# Mutating a minibinder against a Turicibacter GNAT family acetyltransferase

Target, a GNAT family acetyltransferase from Turicibacter: MKLKIRKMSELDAFKILFWQYSPPYDWYNLEGCEECLEELLYDEYYSVLNQKEQLIGFFCFGQSAQVSAGKMEGFYRDHEYLDIGLGMNPLLCGKGHGASFVQVGMAYAKNHFKAKKLRLTVADFNQRALKTYQKVGFKEIGEFNSQNIKFKVMSYED

Starting binder: MSPTFEELFEAMQEFLAQYRAETRSGRGRRSRRLRRALRRLFRLLQNFPGPISPEIIQQMLERL

The predicted pose of the binder on its target:
């Protein structure tokens, strides 16, 4: 699969802002959040497109990929790790594309940001993502709770 | 009175015009005009009389 990655555009950001996921993943819906639009436009967010210019998903890197409760518990103090966040188009979720999508983000982090060590944070209820991250080589390094949701922190070292 | 699709479209056009102007100048999201346009857009989105569906977003984007 050949994908194009570019800095988040305003048009892609508006599409993402109104994505609707099926339960229980609707927890990730942004629902027209103004602060979310600002993050998509001004932080380290990247659109991921296929050869037909269709929006497949996005990546984000750094602080935008961190969760405040995890920061307070010290999970992000080691700055040799680059935090990565990602989201797939809801129409493409659950169709076997997750591992290749994650691997594209990992390669982009290595090539564009020269990252050798990666970290991510994922809600425990998101078993689909947890299995995908384990399959591509992430290992769980800890967990924390926020707003009655358990989060797993995972890392990858080349 | 509930916002119409045309009012949303016009607010989105104004926000994007201000966003693109500020991006060219390198000032980012700090101008008073850009923030005013953003606040107006989100006020209209919040009061729009129906779900903001992907189809509605696509209709607005196709006119931009």

All structures and outcomes here are computed predictions, and no binding has been measured.

## Helices 1 and 3 and the loops

The first design changes proline 54 to glutamine in binder helix 3, and binding to the target is predicted to stay about the same. Pro54 only grazes the target's Phe18, whereas glutamine hydrogen bonds to the target backbone at Lys15 and Phe18. These bonds may merely replace bonds to water. The starting binder remains the template.

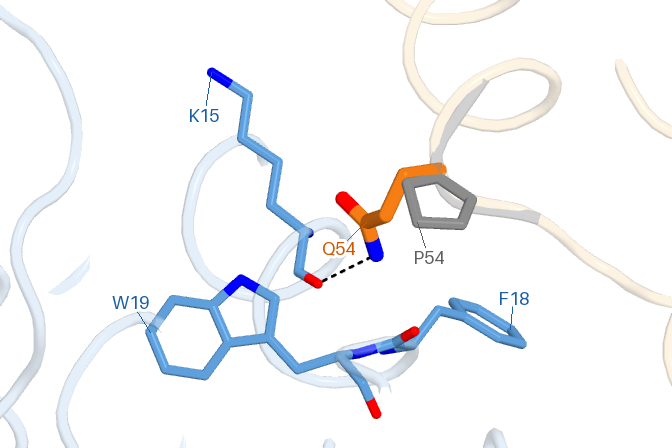
Proline 54 to glutamine near target Lys15, Phe18 and Trp19, with the old side chain gray, the new one orange and target residues blue. Dashes in these pictures mark polar contacts in a single prediction; some don't hold up in repeat predictions, and the text doesn't count them.

The next design combines leucine 16 to tyrosine with glycine 28 to isoleucine, and the predicted consequence for complex formation is a loss. In the template, Leu16 of helix 1 rests against target Glu10, and loop residue Gly28 brushes target Tyr42. The variant has no reliable pose. Tyrosine may be too bulky, or the loop may need glycine's flexibility, but the effects cannot be separated. Both mutations are dropped.

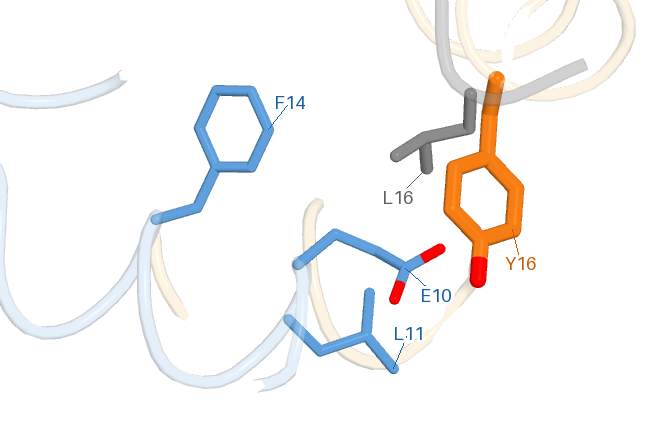
Leucine 16 to tyrosine, overlaid on the template's pose, with target Glu10, Leu11 and Phe14.

After arginine 20 to glutamate and leucine 61 to asparagine, predicted binding is worse than the template's. Arg20 in helix 1 forms a salt bridge with target Glu10, and Leu61 in helix 3 lies against target Leu11 and Lys15. The variant cannot be placed with confidence. Setting like charges together could be responsible, as could making a nonpolar contact polar. Neither mutation is kept.

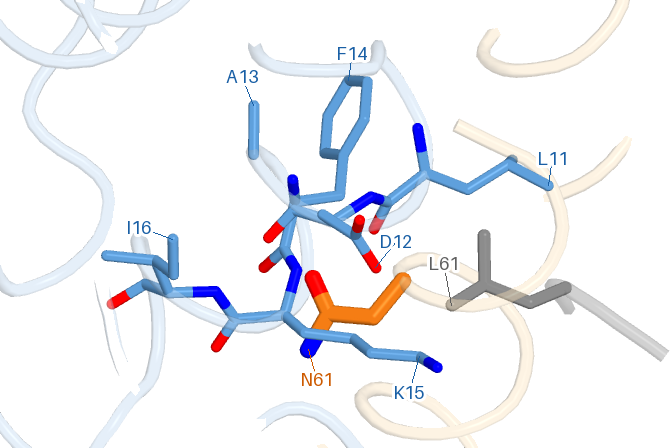
Leucine 61 to asparagine, overlaid on the template's pose, with target Leu11 through Ile16.

For the tyrosine 19 to leucine variant, binding is predicted to deteriorate. From helix 1, the tyrosine reaches the target's Glu10, Leu41 and Tyr42, and with leucine no dependable pose emerges. This template may rely on the ring's longer reach to hold that patch, and it keeps Tyr19.

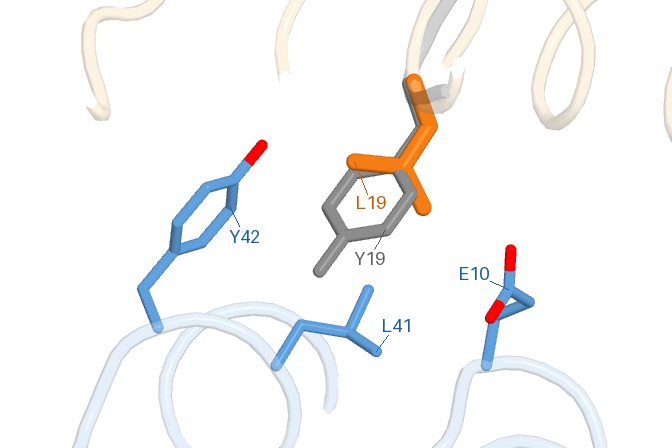
Tyrosine 19 to leucine, overlaid on the template's pose, with target Glu10, Leu41 and Tyr42.

Isoleucine 52 to glycine, in the loop before helix 3, makes little difference to predicted complex formation. Isoleucine leans on target Phe18, while glycine makes no lasting contact. Binder Leu45 also leaves that ring, but binder Ser53 moves onto it, perhaps compensating. The template is unchanged.

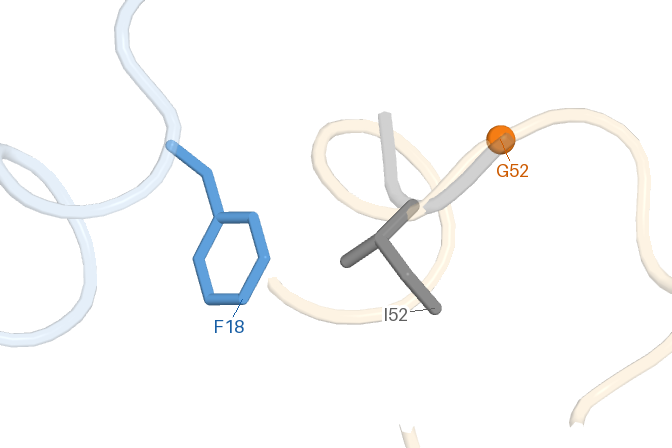
Isoleucine 52 to glycine beside target Phe18.

After arginine 30 to leucine, in the loop before helix 2, predicted binding is better than the template's. The arginine has no stable contact, whereas Leu30 packs against target Glu38 and Tyr42 and hydrogen bonds to Glu38 through the backbone.

The surroundings shift too. Binder Arg35 and Arg39 gain salt bridges to target Glu34, and binder Leu38 trades target Glu38 for Leu37. Binder Phe15 loses target Leu41, and binder Tyr19 loses target Tyr42. Leucine plausibly anchors the loop and settles helix 2 where its arginines can meet the acidic surface. This design becomes the template.

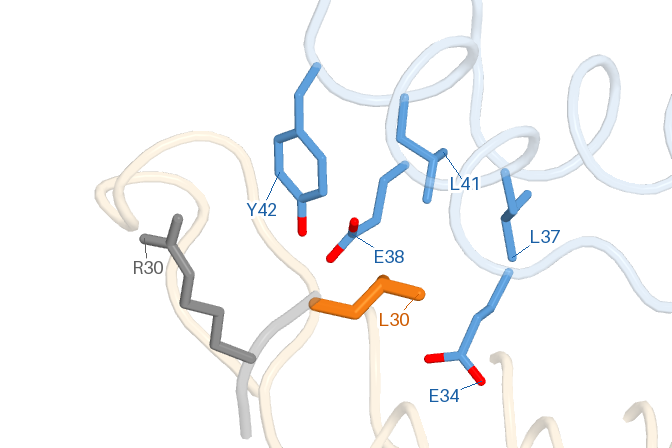
Arginine 30 to leucine, with the old binder overlaid on the new pose, among target Glu34, Leu37, Glu38, Leu41 and Tyr42.

For the glutamine 58 to glutamate variant, in helix 3, modelled binding weakens. Glutamine just reaches target Leu91. Glutamate instead lies against target Lys15 without forming a salt bridge, and binder Phe42 loses target Cys33. The new charge may be unwelcome on a largely acidic target, though the contacts do not settle the cause. Gln58 stays.

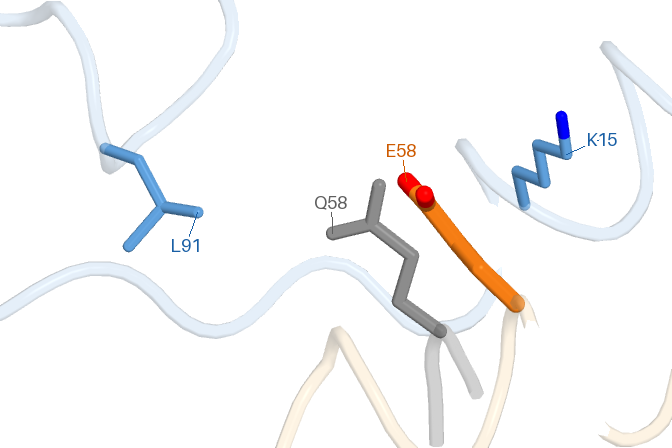
Glutamine 58 to glutamate with target Lys15 and Leu91.

## Helix 2 and its neighbors

Leucine 38 to glutamate brings a large predicted loss in complex formation. This helix 2 leucine packs against target Glu34 and Leu37, and the variant has no trustworthy pose. A carboxylate here would probably be partly buried beside another negative charge, so that it both gives up water and meets repulsion. The template keeps its leucine.

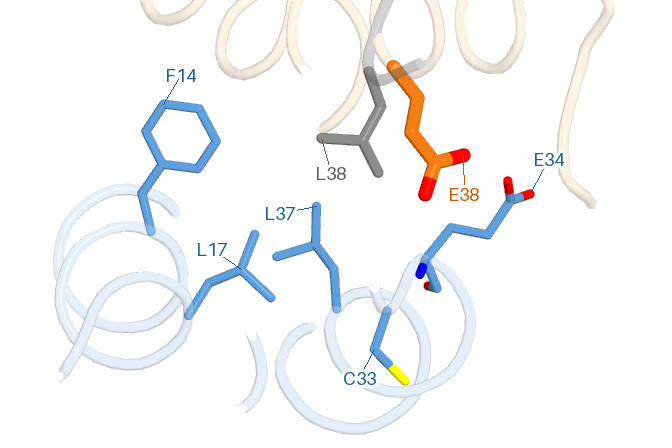
Leucine 38 to glutamate, overlaid on the template's pose, with target Phe14, Leu17, Cys33, Glu34 and Leu37.

After leucine 30 to arginine together with alanine 37 to arginine, predicted binding is far worse than the template's. The first mutation removes the leucine seated on target Glu38 and Tyr42, while the second replaces a helix 2 residue with no consistent target contact. No convincing pose remains. Undoing the earlier gain probably contributes, but the share of Arg37 is unknown. Both are discarded.

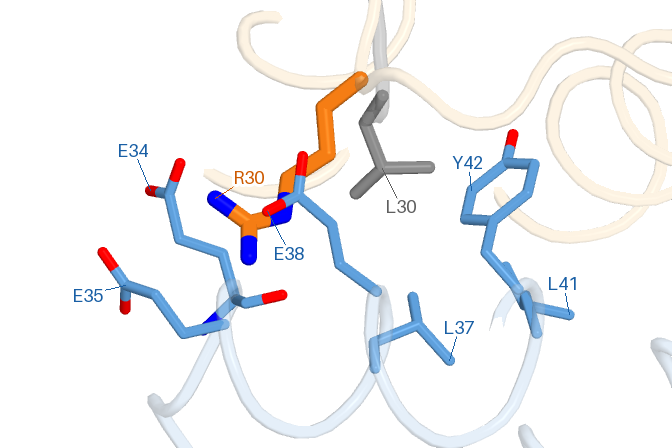
Leucine 30 to arginine, overlaid on the template's pose, with target Glu34, Glu35, Leu37, Glu38, Leu41 and Tyr42.

For the threonine 23 to arginine variant, near the end of helix 1, binding is predicted to improve. Threonine makes no steady contact, but the longer, positive arginine forms a salt bridge with target Glu10. Binder Phe15 regains target Leu41 and binder Tyr19 regains target Tyr42, although binder Leu41 leaves target Phe18. The charge pair likely secures this end of the helix. The design becomes the template, carrying Arg23 and Leu30.

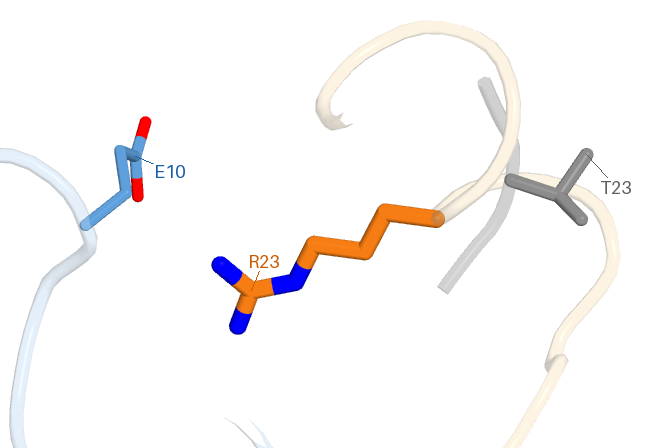
Threonine 23 to arginine beside target Glu10.

The computed consequence of leucine 34 to lysine, in helix 2, is a large loss in complex formation. The leucine only skims target Tyr42, yet the variant cannot be positioned reliably. So light a contact does not explain the result, though Leu34 may support the binder's own fold. It is retained.

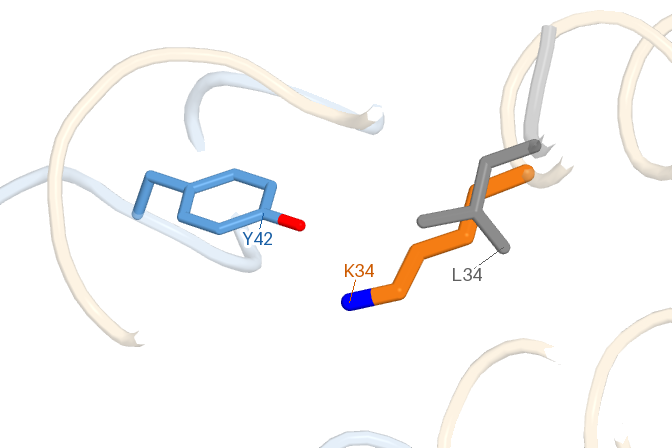
Leucine 34 to lysine, overlaid on the template's pose, near target Tyr42.

When proline 54 to glutamine is applied to this template, predicted binding is far worse. Proline has no persistent contact here, while glutamine packs against target Trp19 and Leu91. Binder Tyr19, Leu30 and Arg35 gain packing on target Phe14, Leu37 and Glu34, respectively, but binder Met12, Phe15 and Leu16 lose target Phe14, Leu41 and Glu10. This suggests that, in this background, the binder shifts at the expense of helix 1. Pro54 stays.

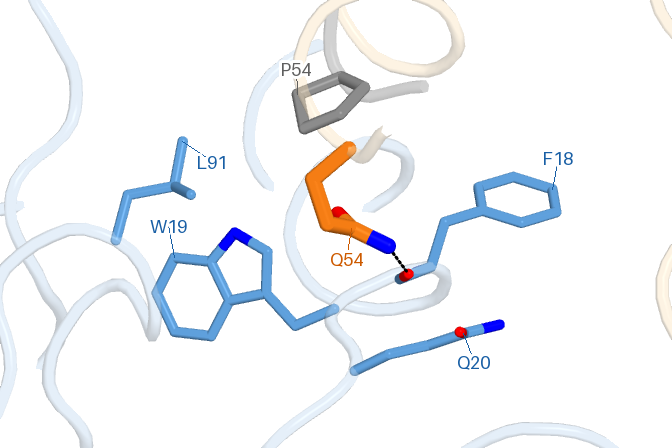
Proline 54 to glutamine with target Phe18, Trp19, Gln20 and Leu91.

For the phenylalanine 42 to aspartate variant, modelled binding deteriorates sharply. The helix 2 ring lies across target Leu17, Gly32, Cys33 and Glu34, and with aspartate no credible pose is found. A short, charged side chain probably leaves this surface uncovered and repels Glu34. The template keeps Phe42.

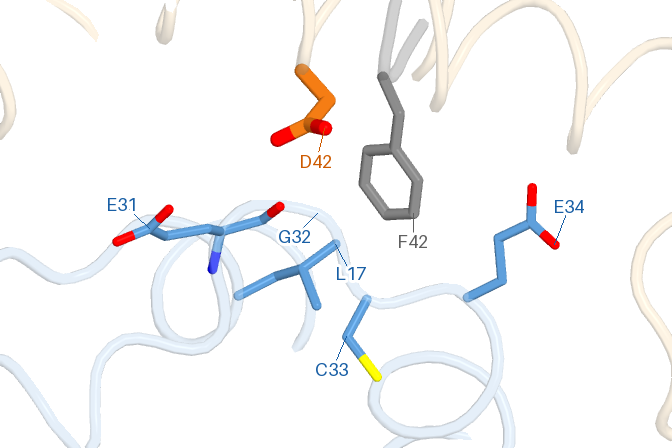
Phenylalanine 42 to aspartate, overlaid on the template's pose, with target Leu17, Glu31, Gly32, Cys33 and Glu34.

## Around the target's Glu10 and Phe18

Tyrosine 19 to leucine combined with leucine 45 to tyrosine yields a large predicted gain in complex formation. Leu19 keeps target Glu10 and Leu41 but gives up Tyr42. In helix 2, Tyr45 packs against target Phe18 as leucine did, now with an aromatic ring. Binder Arg23 adds packing on target Glu10 and a hydrogen bond to the backbone of target Leu41, and binder Leu16 trades target Phe14 for Leu11. Binder Arg20 loses its salt bridge to Glu10, and binder Phe15 loses target Leu41.

Leu19 alone was predicted to harm the starting binder, which lacked Arg23 and Leu30. Here the smaller side chain may make room for Arg23, or Tyr45 may supply the gain; neither mutation is tested alone in this background. Both pass into the new template.

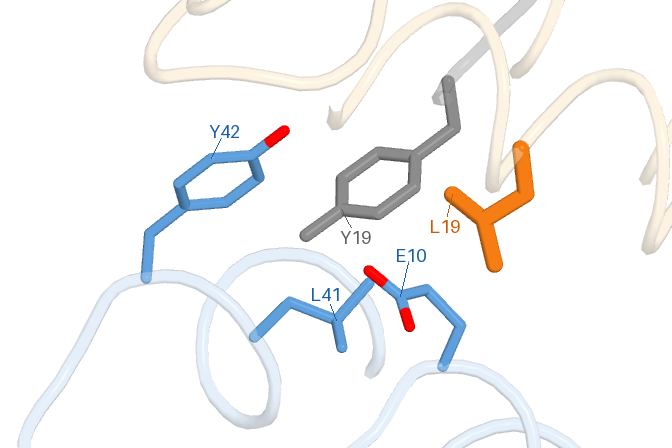
Tyrosine 19 to leucine with target Glu10, Leu41 and Tyr42.

After proline 54 to glutamine on this template, predicted binding is on par with the template's. Proline lightly touches target Leu91, whereas glutamine hydrogen bonds to the backbone of target Phe18 and packs against Trp19 and Gln20. The added contacts bring no evident benefit, and the mutation is not adopted.

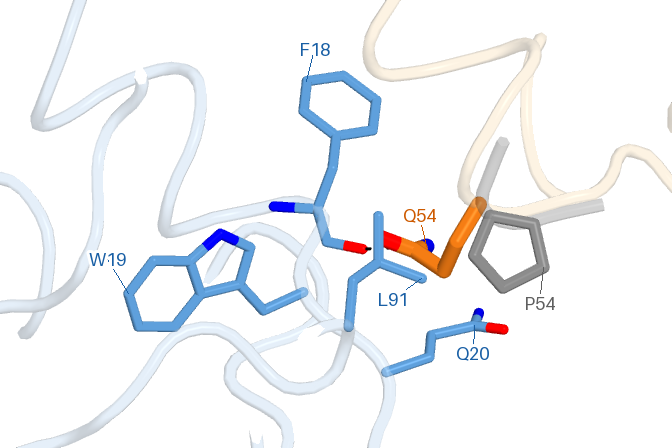
Proline 54 to glutamine alongside target Phe18, Trp19, Gln20 and Leu91.

For the variant pairing glutamine 46 to arginine with proline 54 to glutamine, binding is expected to remain much the same. Gln46 in helix 2 grazes target Glu31, and arginine hydrogen bonds to that residue's backbone without pairing with its charge. Gln54 again leaves target Leu91 and bonds to the Phe18 backbone, packing against Gln20. Such peripheral bonds may be worth little in competition with water. The template stands.

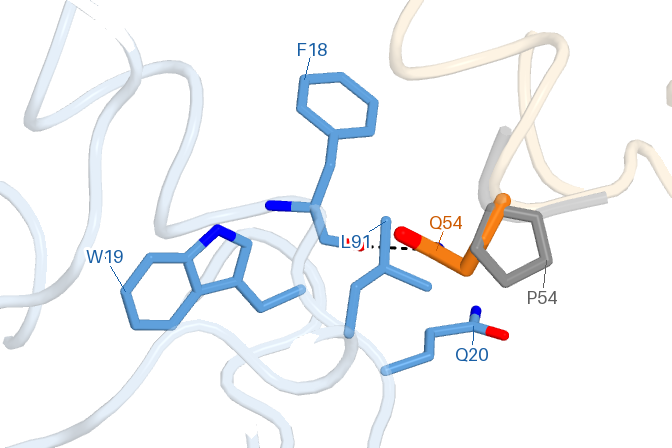
Proline 54 to glutamine in the double mutant, with target Phe18, Trp19, Gln20 and Leu91.

## The whole interface

The best design carries tyrosine 19 to leucine, threonine 23 to arginine, arginine 30 to leucine and leucine 45 to tyrosine. Its interface is modelled with confidence, and it is predicted to bind far better than the starting binder.

Final binder: MSPTFEELFEAMQEFLAQLRAERRSGRGRLSRRLRRALRRLFRLYQNFPGPISPEIIQQMLERL

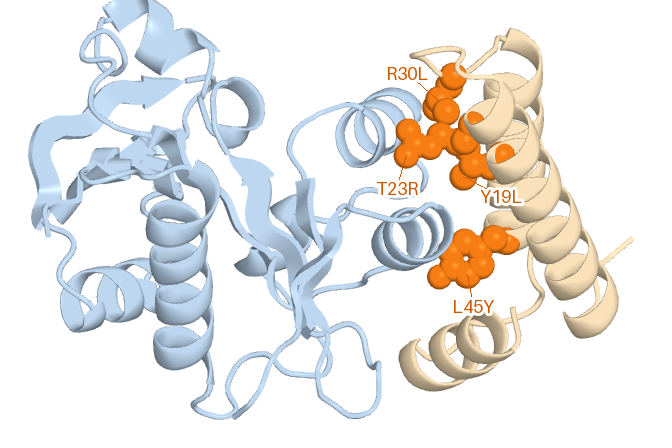
The final complex, with the target pale blue, the binder pale orange and side chains that differ from the start as orange spheres.

The predictions favor nonpolar and aromatic side chains over the target's Phe14, Leu17, Phe18 and Leu37. Binder Met12, Phe15, Leu38, Leu41, Phe42, Tyr45, Ile57 and Leu61 provide this cover, although only some are probed by mutation. Around it, they favor arginines that reach target carboxylates, with Arg23 on Glu10 and Arg35 and Arg39 on Glu34. Loop position 30 does better with leucine than arginine, despite lying beside target Glu38. Leucine at 19 is favored only in the company of Arg23, Leu30 and Tyr45.

The predictions argue against acidic residues at binder positions 38 and 42, less strongly against glutamate at 58, and against lysine at 34. Extra hydrogen bonds from positions 46 and 54 offer no predicted gain, and proline is the safer choice at 54, where glutamine is neutral or very costly depending on the template.